Substitutions in a nanobody against a Micromonosporaceae protein

The target is a bacteriocin-type signal sequence-containing protein from Micromonosporaceae: MTKMMTRVGDAVLAKVLGREEAGACVPENGQACGCVASNGYCSGGYYFRYYRQGYYNCYGSCVTSTSRSICYTKKVGVC

The starting nanobody, numbered sequentially along its chain: QVKLEESGGGLVQAGGSLRLSCAASGSPAEDYPNGWFRQAPGKEREFVADIGWVDQNAYYADSVKGRFTIYRDNYKNTVYLQMNSLKPEDTAVYYCNASWRINGGPYWGQGTQVTVSS

All structures and effects described here are computed, and none rests on a binding measurement.

The first round makes R101N in the binder's CDR3. The starting design has no reliable pose, so R101 has no assignable contacts. Computationally, the variant binds less well than the parent sequence. Its placement is also uncertain, leaving the decline unexplained, and R101 stays.

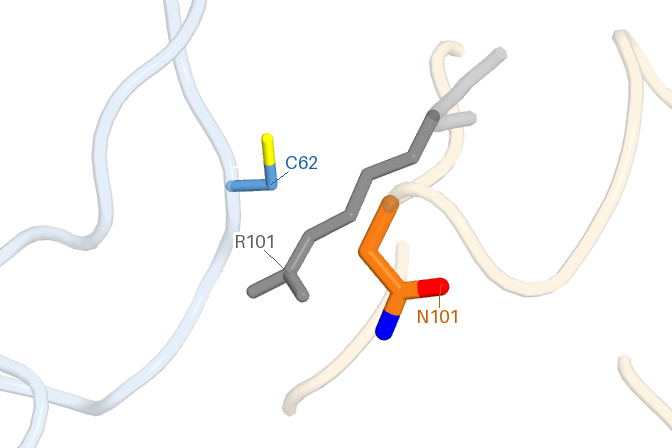
R101N near target C62, with the old binder laid onto the new pose; close-ups show old side chains gray, new ones orange and target residues blue. Dashes in these pictures mark polar contacts in a single prediction; a bond that most other predictions lack is treated as absent in the text.

The second round combines D50W and V54L in CDR2 with R101M, again without known contacts. The set appears detrimental to predicted binding. No dependable pose emerges, and the three effects cannot be separated.

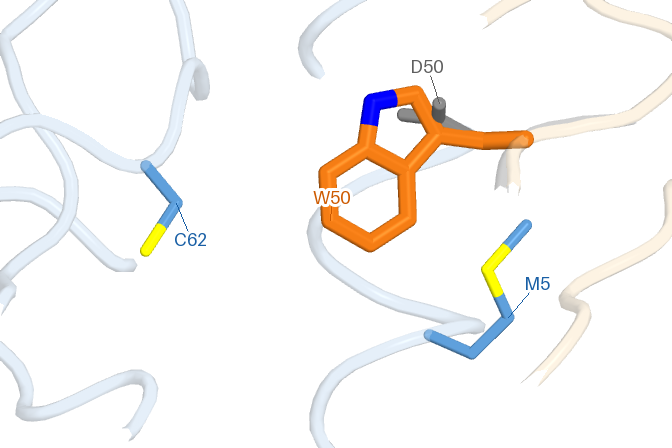
D50W near target M5 and C62, with the old binder laid onto the new pose.

The third round makes S99D and I102N in CDR3 of the same unplaced binder. This variant is a stronger predicted hit and becomes the parent sequence. A pose now emerges: D99 hydrogen-bonds to target Y51 and forms a salt bridge with target K74, while N102 rests against target Y72 and hydrogen-bonds to K74. Polar partners for this tyrosine and lysine patch plausibly help, though neither substitution is tested alone.

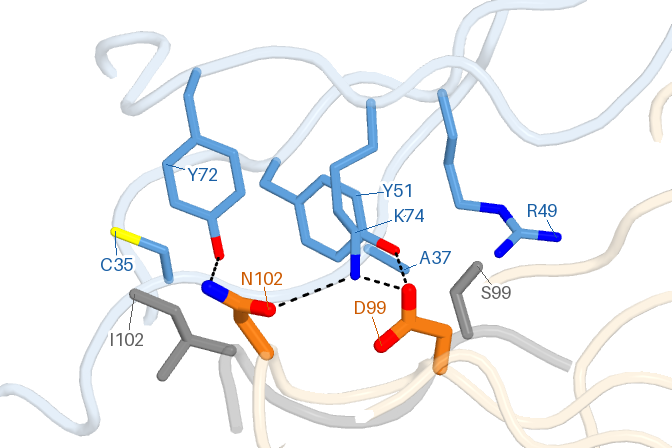
S99D and I102N with target R49, Y51, Y72 and K74.

The fourth round makes D50N. Binder D50 packs against and hydrogen-bonds to target Y47, and forms a salt bridge with target R49. Carrying N50, the binder is predicted to bind worse than the parent sequence, and its pose becomes uncertain. The amide is similar in size but neutral, suggesting that the carboxylate matters. D50 stays.

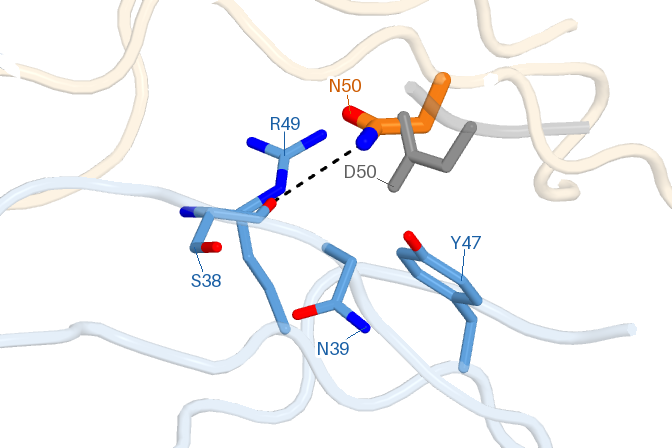
D50N with target S38, N39, Y47 and R49.

The fifth round makes G52N in CDR2, where glycine has no consistent target contact. In the model, the variant compares favorably with the parent sequence, and N52 is kept. It hydrogen-bonds to target S38 and the backbone of T64 and packs against T66, apparently bridging a strand and a loop. Binder F47 also gains packing against target C42 and C79. Binder D50 loses its R49 salt bridge but gains a bond to the target's G40 backbone, and D99 loses its backbone bond to Y51.

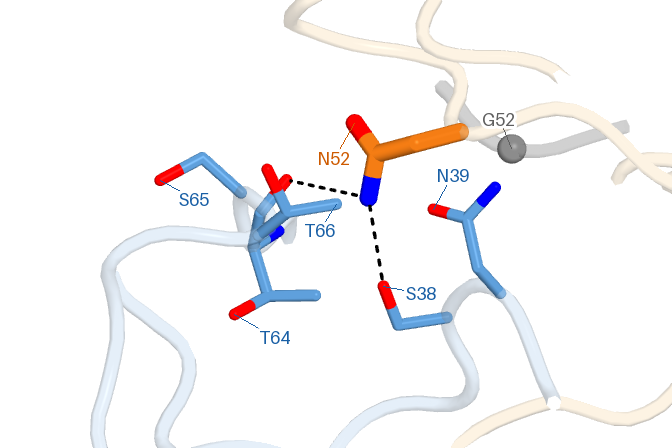
G52N with target S38, N39 and T64 to T66.

The sixth round makes A58T at a CDR2 position that only grazes target N39. The substitution appears beneficial to predicted binding and is carried forward. Threonine grazes N39 just as alanine does, so the contacts do not explain the gain.

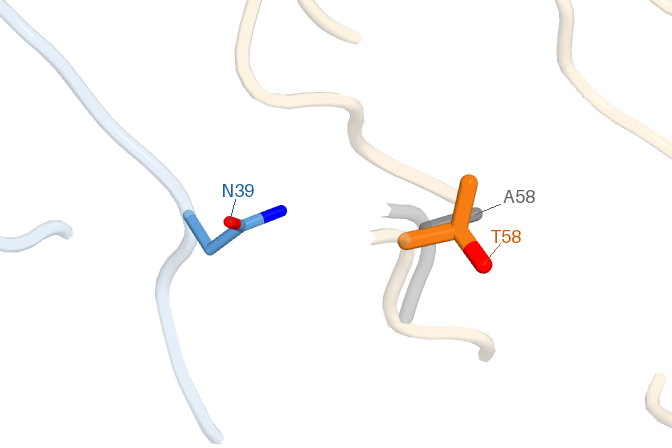
A58T beside target N39.

The seventh round makes W100Y in CDR3, where tryptophan makes no lasting contact. The variant is a comparable predicted hit, and W100 stays. Tyrosine packs against target V36 and bonds to the backbones of A37 and C62, but binder Y32 loses its contacts with target S61 and V63. Gains and losses may cancel.

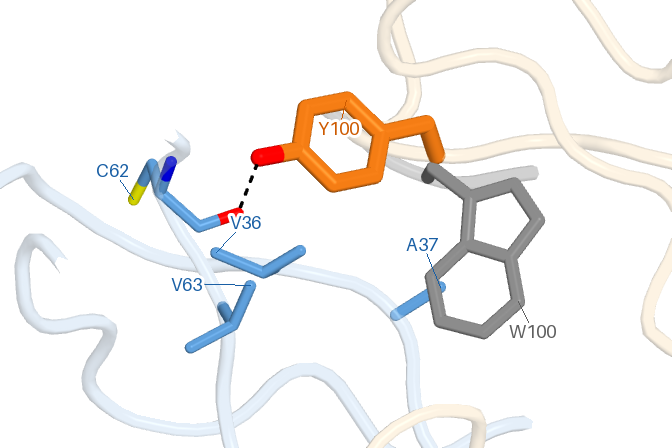
W100Y with target V36, A37, C62 and V63.

The eighth round makes D50R. Binder D50 now packs against and hydrogen-bonds to target N39 and Y47, besides bonding to the G40 backbone. With arginine, the binder is predicted to bind far worse than the parent sequence and has no reliable pose. A long, positive side chain probably cannot replace a compact hydrogen-bond acceptor, especially near target R49.

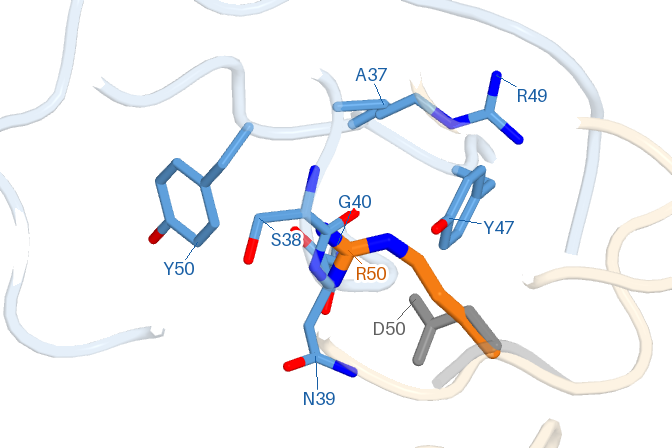
D50R laid onto the earlier pose, with target N39, G40, Y47 and R49.

The ninth round combines P28I, D55N and G105P, one in each CDR. P28 has no stable contact, D55 packs against target S65 and T66 and hydrogen-bonds to the side chain and backbone of T66, and G105 brushes target K74. Computationally, the variant compares very unfavorably with the parent sequence. The pose is no longer dependable. Weakened bonding to T66 could be responsible, but so could moving prolines into and out of loops.

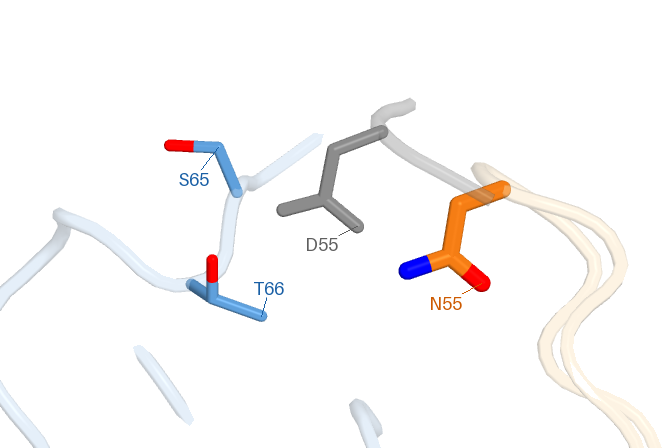
D55N with target S65 and T66.

The tenth round pairs D50N with I51F in CDR2. D50 holds target N39, G40 and Y47, while I51 only skims N39. The pair appears strongly detrimental to predicted binding, leaving no trustworthy pose. This agrees with the earlier result for D50N alone, although the bulkier phenylalanine may contribute.

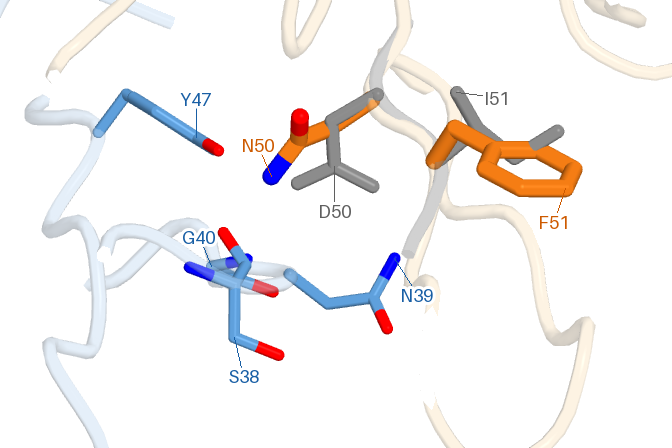
D50N and I51F laid onto the earlier pose, with target S38, N39, G40 and Y47.

The eleventh round makes N34D in CDR1 together with I51L. N34 hydrogen-bonds to the backbone of target S38, and I51 lies at the edge of N39. The variant is a much weaker predicted hit, with uncertain placement. Aspartate lacks asparagine's side-chain donor, which could break the S38 bond, but the leucine's effect is not isolated.

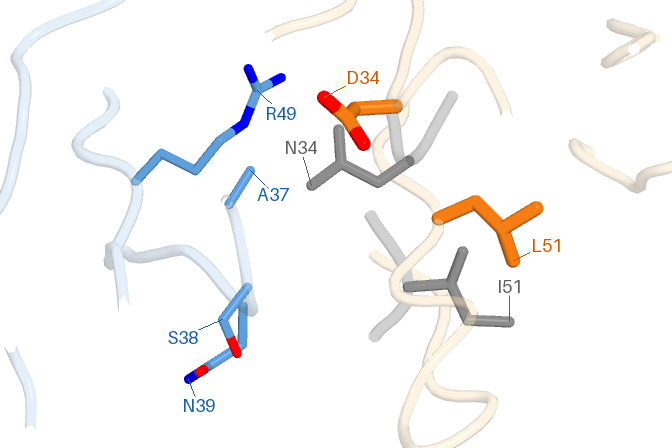
N34D and I51L with target A37, S38, N39 and R49.

The twelfth round makes G105L, where the binder's glycine brushes target K74. Carrying leucine, the binder is expected to bind like the parent sequence, which is retained. L105 is equally peripheral, suggesting that it points away from the interface. Binder Y32 again loses its contacts with target S61 and V63 without evident cost.

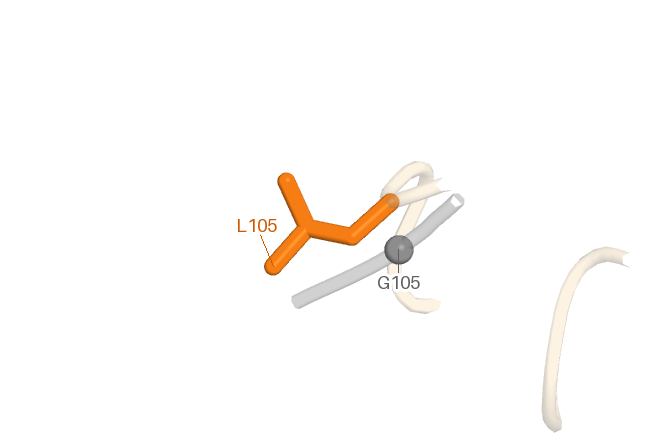
G105L, with no target residue close enough to draw.

The thirteenth round combines A29Y in CDR1 with N103G and P106D in CDR3. The A29 backbone hydrogen-bonds to target S61, N103 has no persistent contact, and P106 grazes target R49 and V76. In the model, the variant binds better and becomes the parent sequence. Y29 packs against target G60 and binder E30 takes over the backbone bond to S61, while G103 and D106 make no regular contact. Binder Y32 lets go of S61, and R101 of the target's C33 backbone. A flat ring suits the surface left open by a glycine, but the credit may lie with any of the three substitutions.

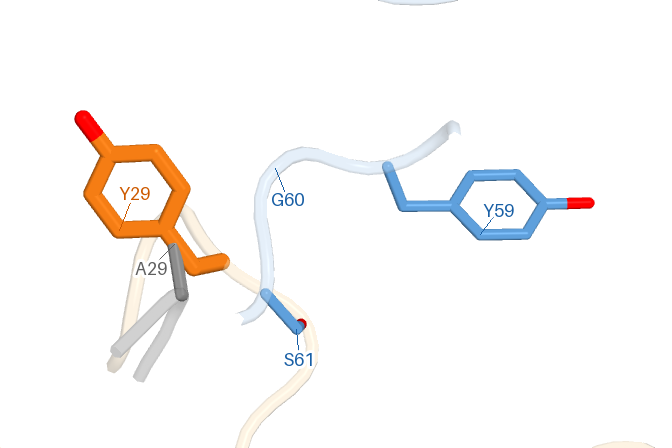
A29Y with target Y59, G60 and S61.

The fourteenth round makes E30G. Binder E30 packs against target Y59 and bonds through its backbone to S61. The substitution appears inconsequential for predicted binding, and E30 stays. Glycine keeps only a faint contact with S61, so these interactions seem to contribute little.

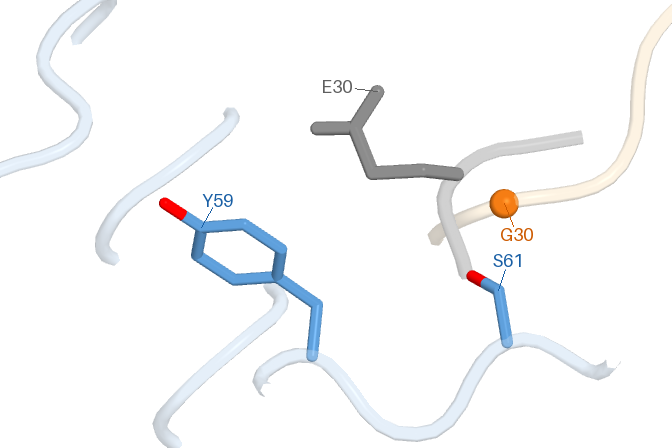
E30G with target Y59 and S61.

The fifteenth round makes V54G in CDR2, where valine lies against target V63, T64 and S65. The variant is a comparable predicted hit and is not carried forward. G54 forms a backbone-to-backbone bond with T64, binder N52 shifts from target T64 and T66 toward S38 and N39, and D55 loses packing against T66. The new bonds may offset the lost packing.

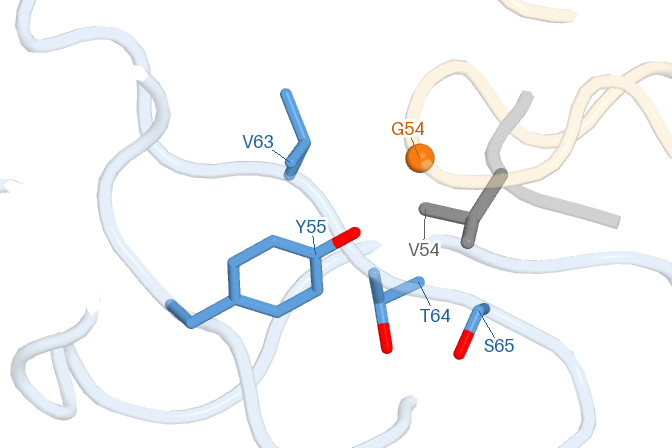
V54G with target V63, T64 and S65.

The sixteenth round combines Y29S, D31I and D55N. Y29 covers target G60, D31 skims target S61, and D55 holds S65 and T66. Carrying these, the binder is predicted to bind far worse than the parent sequence, and no reliable pose remains. Both CDR1 and CDR2 are altered, so the cause cannot be localized.

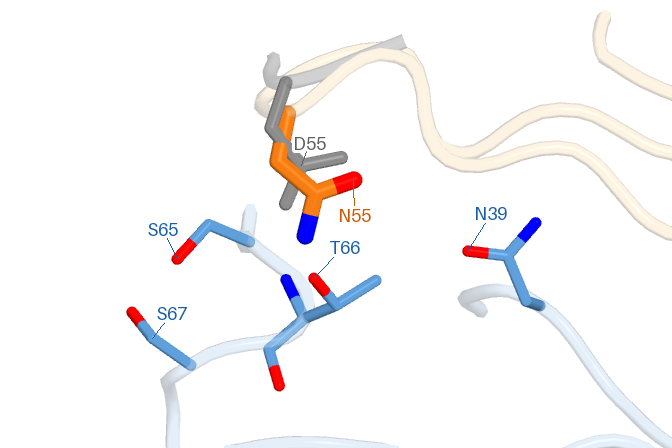
D55N laid onto the earlier pose, with target N39 and S65 to S67.

The seventeenth round makes Y29S, E30S and D55N. Y29 and E30 contact target Y59 to S61, and D55 bonds to T66. Computationally, the variant compares very unfavorably with the parent sequence. S29 and N55 have no consistent contacts, S30 only brushes target S61 and C62, and binder N52 loses its hold on S38, T64 and S65. New contacts, including a salt bridge from binder D106 to target K74, do not compensate. D55N recurs in three large declines, making it a suspect, though it is never tested alone.

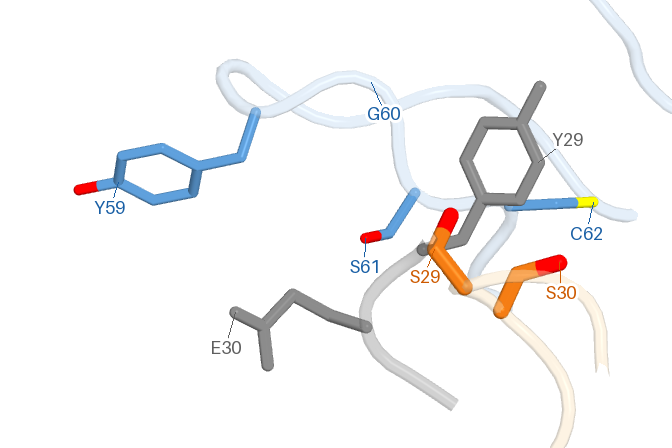
Y29S and E30S with target Y59 to C62.

The eighteenth round makes N57R in CDR2. N57 bonds through its backbone to target N39, and packs against and hydrogen-bonds to T66. The substitution appears neutral for predicted binding, and N57 stays. Arginine keeps the N39 bond and T66 packing, which probably matter more than the lost T66 bond. Binder D55 also loses packing against target S65.

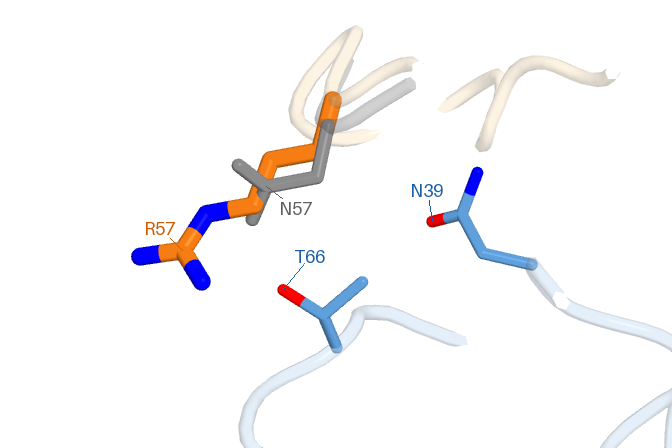
N57R with target N39 and T66.

The best design overall comes from the thirteenth round and carries A29Y, G52N, A58T, S99D, I102N, N103G and P106D. It has a confidently modelled interface and far better predicted binding than the start. Its sequence is: QVKLEESGGGLVQAGGSLRLSCAASGSPYEDYPNGWFRQAPGKEREFVADINWVDQNTYYADSVKGRFTIYRDNYKNTVYLQMNSLKPEDTAVYYCNADWRNGGGDYWGQGTQVTVSS

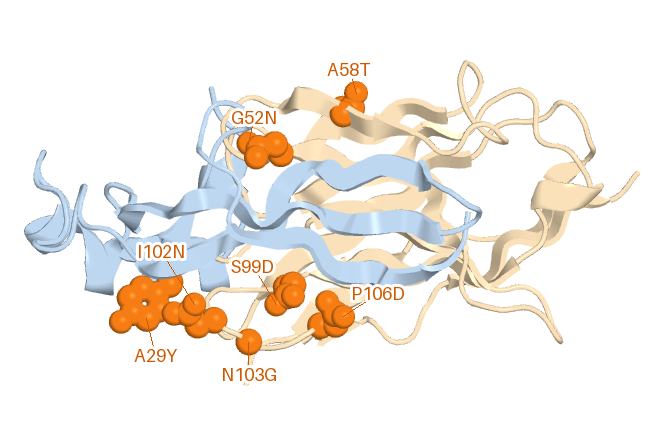
The final complex, with the target pale blue, the binder pale orange and side chains that differ from the start as orange spheres.

The predictions favor a binder whose CDR2 presents short polar side chains to the target's S38 to G40 stretch, Y47 and T64 to T66 loop. The clearest preferences are aspartate at binder position 50 and asparagine over glycine at 52. Threonine at 58 is favored for unexplained reasons, and D55 and N34 are worth preserving on less direct evidence. In CDR3, N97 and D99 supply hydrogen bonds to target R49 and Y51. Binder aromatics provide packing: F37 and F47 meet target Y47, V76, C42 and C79 between them, binder Y59 covers target G40 to C42, and Y29 covers G60. The backbones of framework R45 and F47 also pair with target V78, though no round varies them.

Binder positions 30, 54, 57, 100 and 105 each tolerate the single substitution tried there. The predictions argue against neutralizing or reversing the charge at position 50, and against the combinations tried with D55N or with substitutions at I51.